User: A tyrosine on a loop sits in the middle of this site on an N-acetylmuramoyl-L-alanine amidase-like domain-containing protein from Gammaproteobacteria.

Target: MSGNIGANPISPYTITVNKQLNQKNKKQEYVKGLGIISRRISYIPASAIDKEVINKLQTGDYVGIYSTKRGLDVSHVGIIIKDHNNIWFRNASSLAKNRKVVDSPFIRYMATKPGIVVLRDKTDQYP

Starting nanobody: ELQLVESGGGLVQAGGSLTVSCAASGRPVSDLLMGWSRQAPGKERELVAVINYRGNTNYADTVKGRFTISRDNAKNTLYLQMNSLKPEDTAMYYCIARDPWAFSPTYWGQGTQVTVSG

Structure prediction before any mutation:
């Protein structure tokens, strides 16, 4: 059953995909015994992250990095931090040299990623 | 004002190839976030491909490896090369564009029909 990710107002440049959550491959699950859940998600591809997208993001927004794996919606999640002149992506880094919470310049960080999923509660998206 | 006019649609056999074009006027294509959206009868519109001002591209999973978006800045034209076409690719194909640096609407062309038989 398709579920709209609550009318994503941030960009008309979104790609919607059907995922088989928890499926690692045809024979395996990422979490054994949990089952596989079909769901639709929408993401903004990296090339479509523009000024309007940046403007609509708010400090405290959770942003997931879209995963191309059919069994995962996102590879990891971070938090948007904005100040007057900058936008940052705050996440726990698993890189050997970083193994800590880091703030990365959002645009540069996203340039090497497939795209983003903006994770907002539907009730928080509209006044 | 930005205007977008698609052309090159038509009837093609499954497995075949087709290129659709989008002539832009009013703004250089090199300054725009541009893409192709398609709509099959009874279905929602879906973004197929996008290219930004730096030339970075992204594709829907359903067309990745078969379709290529490109542009010719001198002709101010956006292209979608479609290979290995399937009946499921049958749709009206719309050129879309937006100024990535301004609060402007997304502009849509009138569309060009692609029909894949077989």

How are the variants judged?

Model: Each is ranked against the template, the best design so far. All structures and outcomes are computed predictions, untested by experiment. Numbering runs sequentially along each chain, not by an antibody scheme.

User: The binder's CDR3 residue Ile96 rests against that tyrosine, target Tyr13. Assume Ile96 to Ala is introduced. Is binding predicted to drop?

Model: Yes, it is predicted to drop. No reliable pose emerges, perhaps because alanine offers the ring less hydrophobic surface.

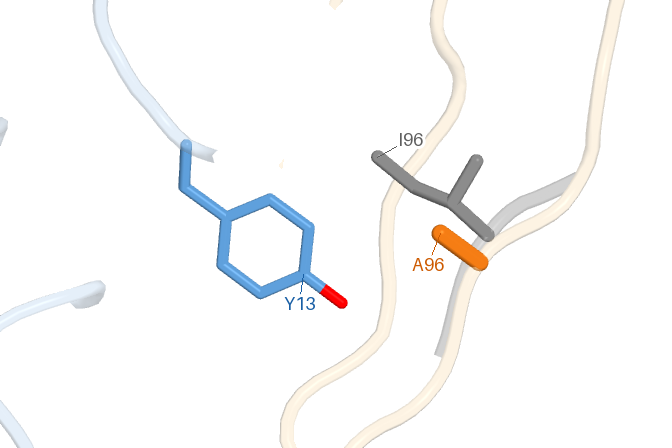
Ile96 to Ala beside target Tyr13, with the old side chain gray, the new one orange and the target blue. These views use one predicted model apiece and draw its polar contacts as dashes; the discussion ignores those that don't recur across predictions.

User: CDR3's Trp101 has a backbone hydrogen bond with target Lys51. Does Trp101 to Leu strengthen the hold?

Model: Yes, predicted binding strengthens, and this becomes the template. Leucine only grazes Lys51, so the contacts don't explain the gain.

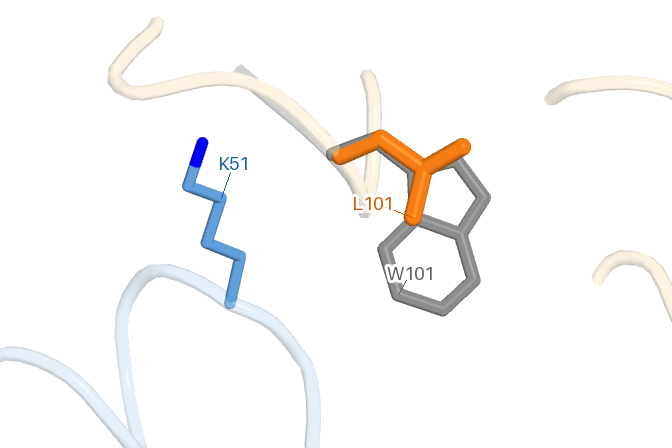
Trp101 to Leu beside target Lys51.

User: CDR1's Leu33 touches target Tyr13 and Ala48, with a backbone hydrogen bond to Tyr13. CDR3's Pro100 bonds backbone to backbone with target Lys51. Tell me whether Leu33 to Asn plus Pro100 to Thr affects binding.

Model: It seems to: modelled binding weakens greatly, leaving no dependable pose. Lost hydrophobic contact or a looser loop could be responsible, but the substitutions can't be separated.

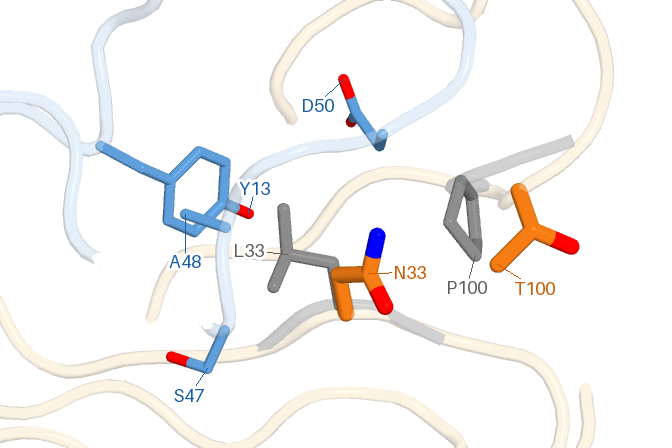
Leu33 to Asn and Pro100 to Thr, overlaid on the earlier pose, with target Tyr13, Ala48 and Asp50.

User: CDR3's Phe103 lies against Lys51 and Asn55 on a target helix. True or false: Phe103 to Val changes binding very little.

Model: False; predicted binding improves, and the template now includes Val103. Valine keeps both contacts, and binder Ser104 gains a backbone hydrogen bond to target Glu52. A smaller side chain may let the loop settle against the helix.

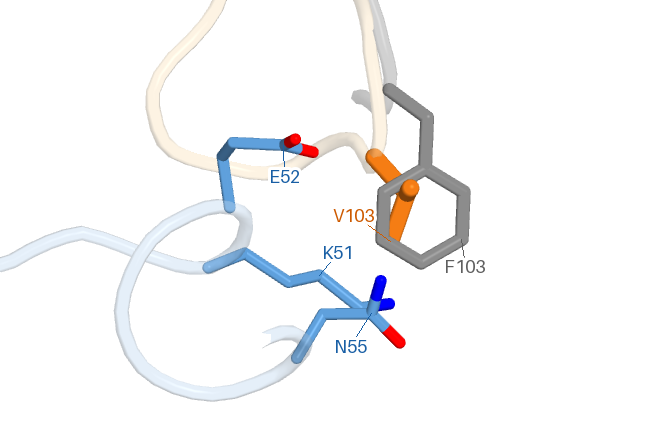
Phe103 to Val with target Lys51, Glu52 and Asn55.

User: Assume Val103 to Tyr is introduced at that same helix contact. Is binding predicted to drop?

Model: Yes, it is predicted to drop. Tyrosine still touches target Lys51 and Asn55, but binder Ser104 loses its bond, suggesting that an aromatic ring displaces the neighbouring backbone.

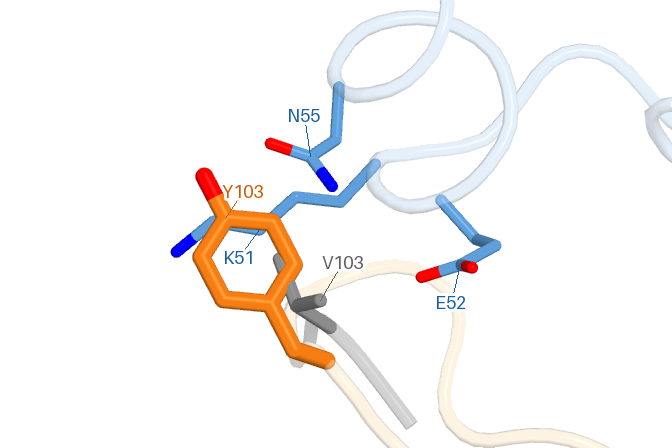
Val103 to Tyr with target Lys51, Glu52 and Asn55.

User: Does Val103 to Ser, putting something smaller against the helix, strengthen the hold?

Model: No, computed binding gets weaker. Serine hydrogen-bonds to target Asn55, but valine's packing and the Ser104 bond disappear. The position seems to need some hydrophobic surface as well as compactness.

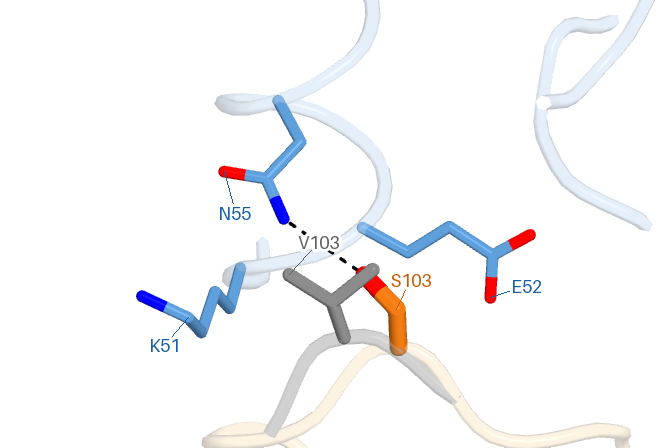
Val103 to Ser with target Lys51, Glu52 and Asn55.

User: CDR1's Gly35 just brushes target Tyr13. Tell me whether Gly35 to Asp affects binding.

Model: It seems to: predicted binding weakens sharply, and the binder's placement becomes uncertain. There is probably little room for a charged side chain beside the ring.

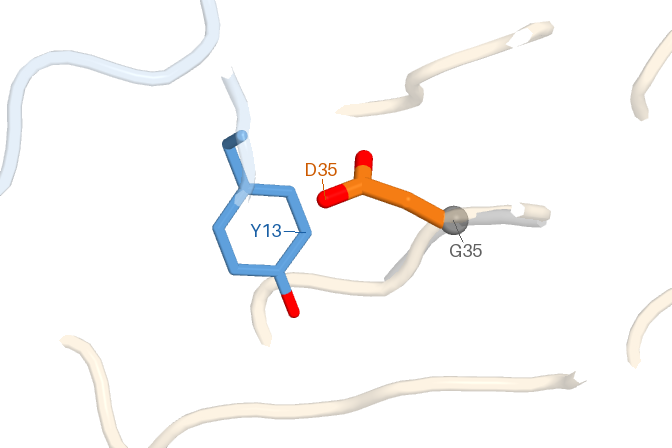
Gly35 to Asp, overlaid on the earlier pose, with target Tyr13.

User: CDR3's Arg98 forms a salt bridge with target Asp50, leans on Tyr13 and Glu52, and has a backbone hydrogen bond to Tyr13. True or false: Arg98 to Gln changes little.

Model: False; modelled binding deteriorates severely, with no trustworthy pose. Shorter, neutral glutamine presumably cannot replace arginine against this acidic patch.

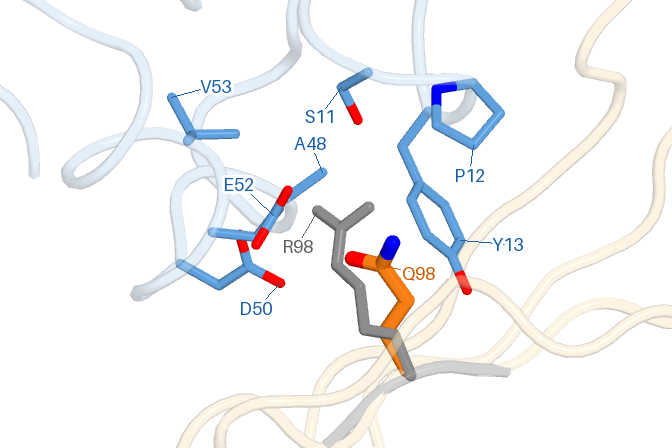
Arg98 to Gln, overlaid on the earlier pose, with target Tyr13, Asp50 and Glu52.

User: Binder Leu33 contacts target Tyr13 and Ala48, while binder Leu101 skims target Lys51. Assume Leu33 to Phe and Leu101 to Tyr arrive together. Is binding predicted to drop?

Model: Yes, a steep drop is predicted, without a convincing pose. Phenylalanine might crowd Tyr13, though either substitution could be to blame.

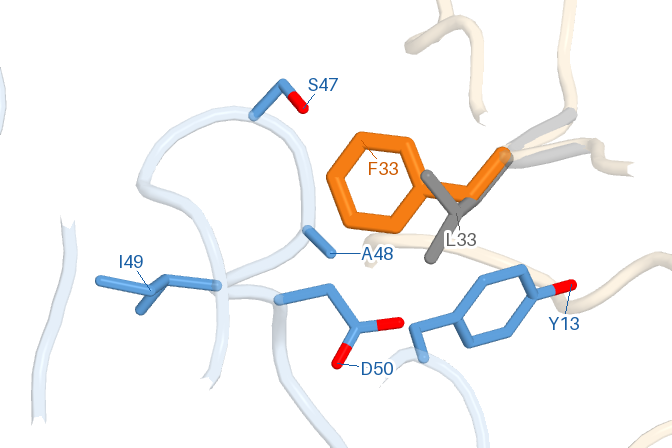
Leu33 to Phe, overlaid on the earlier pose, with target Tyr13, Ala48 and Asp50.

User: CDR3's Ser104 has that backbone bond to target Glu52. Does Ser104 to Asn strengthen the hold?

Model: No, binding is expected to weaken. The bond persists, so the contacts leave this loss unexplained.

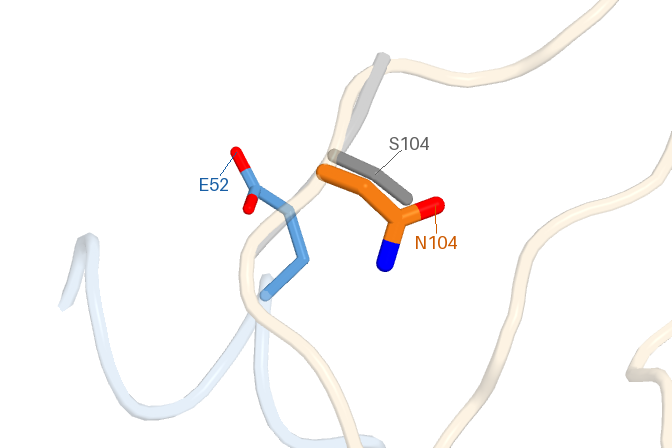
Ser104 to Asn beside target Glu52.

User: Back at binder Gly35, in slight contact with target Tyr13, tell me whether Gly35 to Glu affects binding.

Model: It seems to: predicted binding is far weaker, with no clear pose. As with aspartate, added bulk, buried charge or both could be the cause.

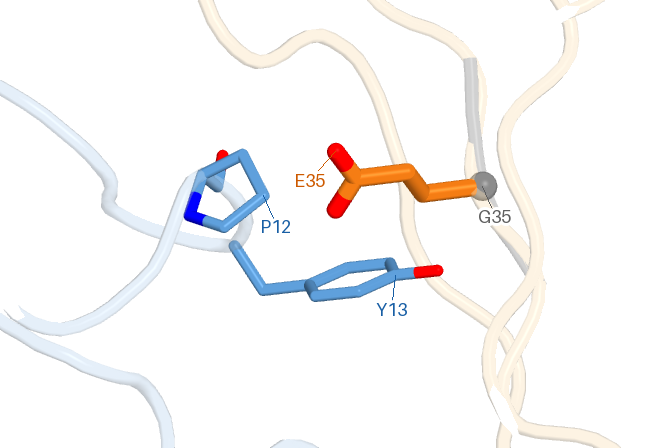
Gly35 to Glu, overlaid on the earlier pose, with target Pro12 and Tyr13.

User: CDR3's Ala102 scarcely reaches target Lys51 and Glu52, while its neighbour Val103 rests on Lys51 and Asn55. True or false: Ala102 to Trp with Val103 to Asn changes little.

Model: False; computed binding deteriorates greatly, and no reliable pose remains. A polar residue at 103 may hurt, as serine suggests, but tryptophan's bulk could also contribute.

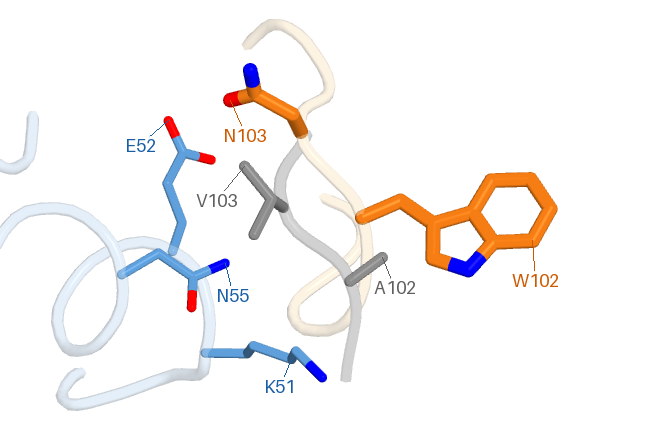
Ala102 to Trp and Val103 to Asn with target Lys51, Glu52 and Asn55.

User: Assume the binder takes Ile96 to Ala, against target Tyr13, together with Ala102 to Thr, at the fringe of target Lys51 and Glu52. Is binding predicted to drop?

Model: Yes, it is predicted to drop. Ala96 touches Tyr13 and makes a backbone hydrogen bond with it, Thr102 stays peripheral, and binder Leu33 reaches target Asp50. However, binder Thr106 leaves Tyr13 and the Ser104 bond goes. Since Ala96 alone also ranks lower, the missing isoleucine plausibly contributes.

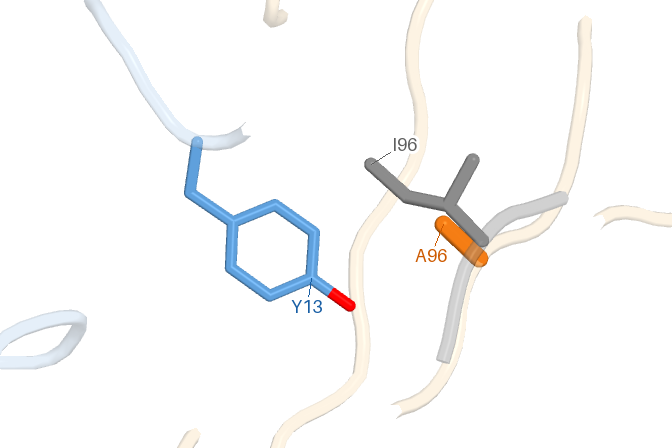
Ile96 to Ala beside target Tyr13.

User: Binder Arg98 engages target Tyr13, Asp50 and Glu52. Does Arg98 to Pro strengthen the hold?

Model: No, predicted binding gets much weaker. Proline has no salt bridge and hardly meets Tyr13. Binder Val50 and Ala97 lose their Tyr13 contacts, and Pro100 its bond to target Lys51, so proline probably distorts the loop besides removing the charge.

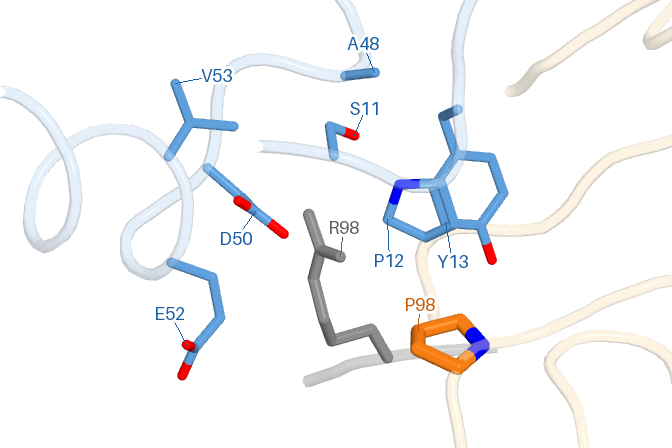
Arg98 to Pro with target Tyr13, Asp50 and Glu52.

User: In CDR2, Tyr53 has no consistent target contact and Asn56 grazes target Ser47. Tell me whether Tyr53 to Asn plus Asn56 to Thr affects binding.

Model: It seems to: modelled binding improves, and both enter the template. Thr56 sits against Ser47, while Asn53 still lacks a steady partner. Threonine's branched side chain may fit better, but neither substitution is assessed alone.

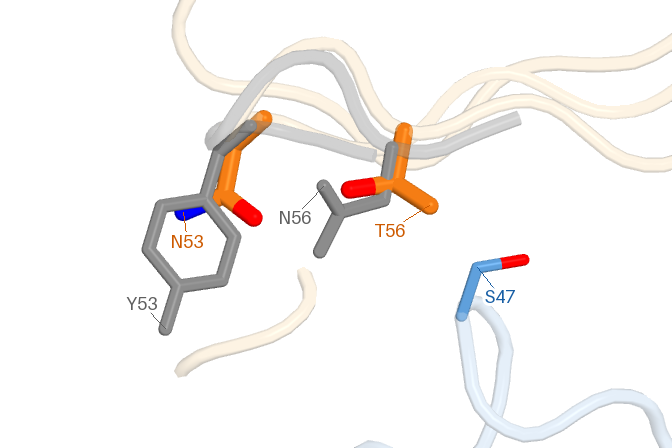
Tyr53 to Asn and Asn56 to Thr with target Ser47.

User: CDR2's Asn58 touches target Pro45 and hydrogen-bonds to Ser47. True or false: Asn58 to Leu changes little.

Model: False; predicted binding deteriorates. Leucine keeps Pro45 and reaches target Ile15, as does binder Leu47, while Arg98 gains a backbone bond to target Tyr13. These additions apparently fail to offset the lost Ser47 hydrogen bond.

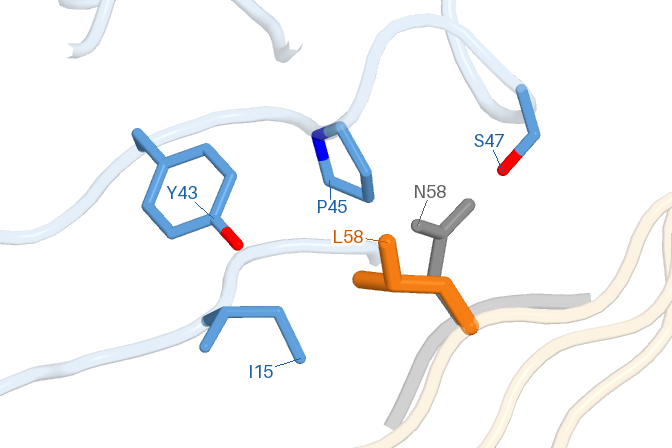
Asn58 to Leu with target Ile15, Pro45 and Ser47.

User: Assume Ser104 to Gly is introduced where the binder bonds to target Glu52. Is binding predicted to drop?

Model: No, it is predicted to stay about level, so the template keeps serine. The backbone bond survives, and binder Arg98 gains one to target Tyr13. Serine's side chain seems dispensable.

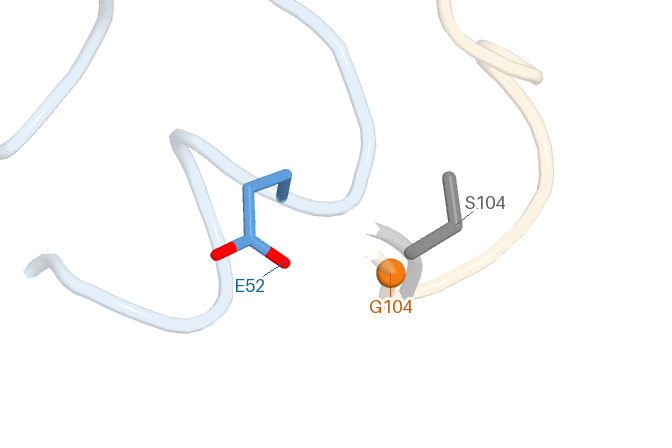
Ser104 to Gly beside target Glu52.

User: Which variant ranks highest overall?

Model: The one combining Tyr53 to Asn, Asn56 to Thr, Trp101 to Leu and Phe103 to Val. Its predicted binding is far better than the starting design's, with moderate confidence in the interface.

Its sequence: ELQLVESGGGLVQAGGSLTVSCAASGRPVSDLLMGWSRQAPGKERELVAVINNRGTTNYADTVKGRFTISRDNAKNTLYLQMNSLKPEDTAMYYCIARDPLAVSPTYWGQGTQVTVSG

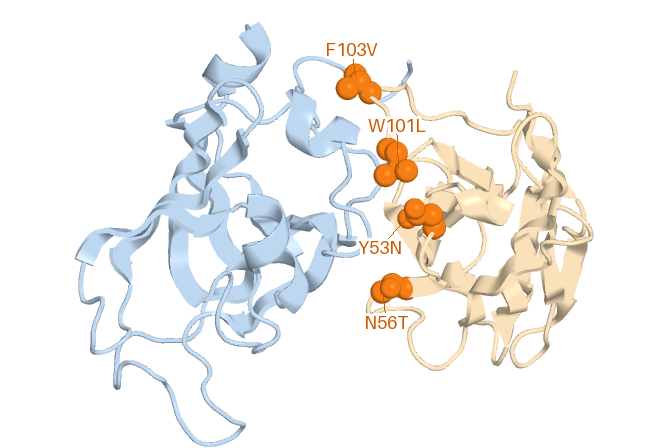
The whole final complex, with the target pale blue, the binder pale orange and the substituted side chains as orange spheres.

User: What does this target want from a binder?

Model: The predictions favor enclosing target Tyr13 with the binder's aliphatic Leu33, Leu47, Val50 and Ile96, along with Thr106, while keeping glycine at 35. They also favor Arg98, which lies against that ring and pairs with target Asp50.

At the target helix, they prefer compact, hydrophobic valine at binder position 103, serine or glycine at 104, and leucine over tryptophan at 101. Near target Ser47, they favor hydrogen-bonding Asn58, and Thr56 in combination with Asn53.

They argue against acidic residues at 35, alanine at 96, glutamine or proline at 98, aromatic or small polar residues at 103, and trading the hydrogen bond at 58 for extra hydrophobic contact.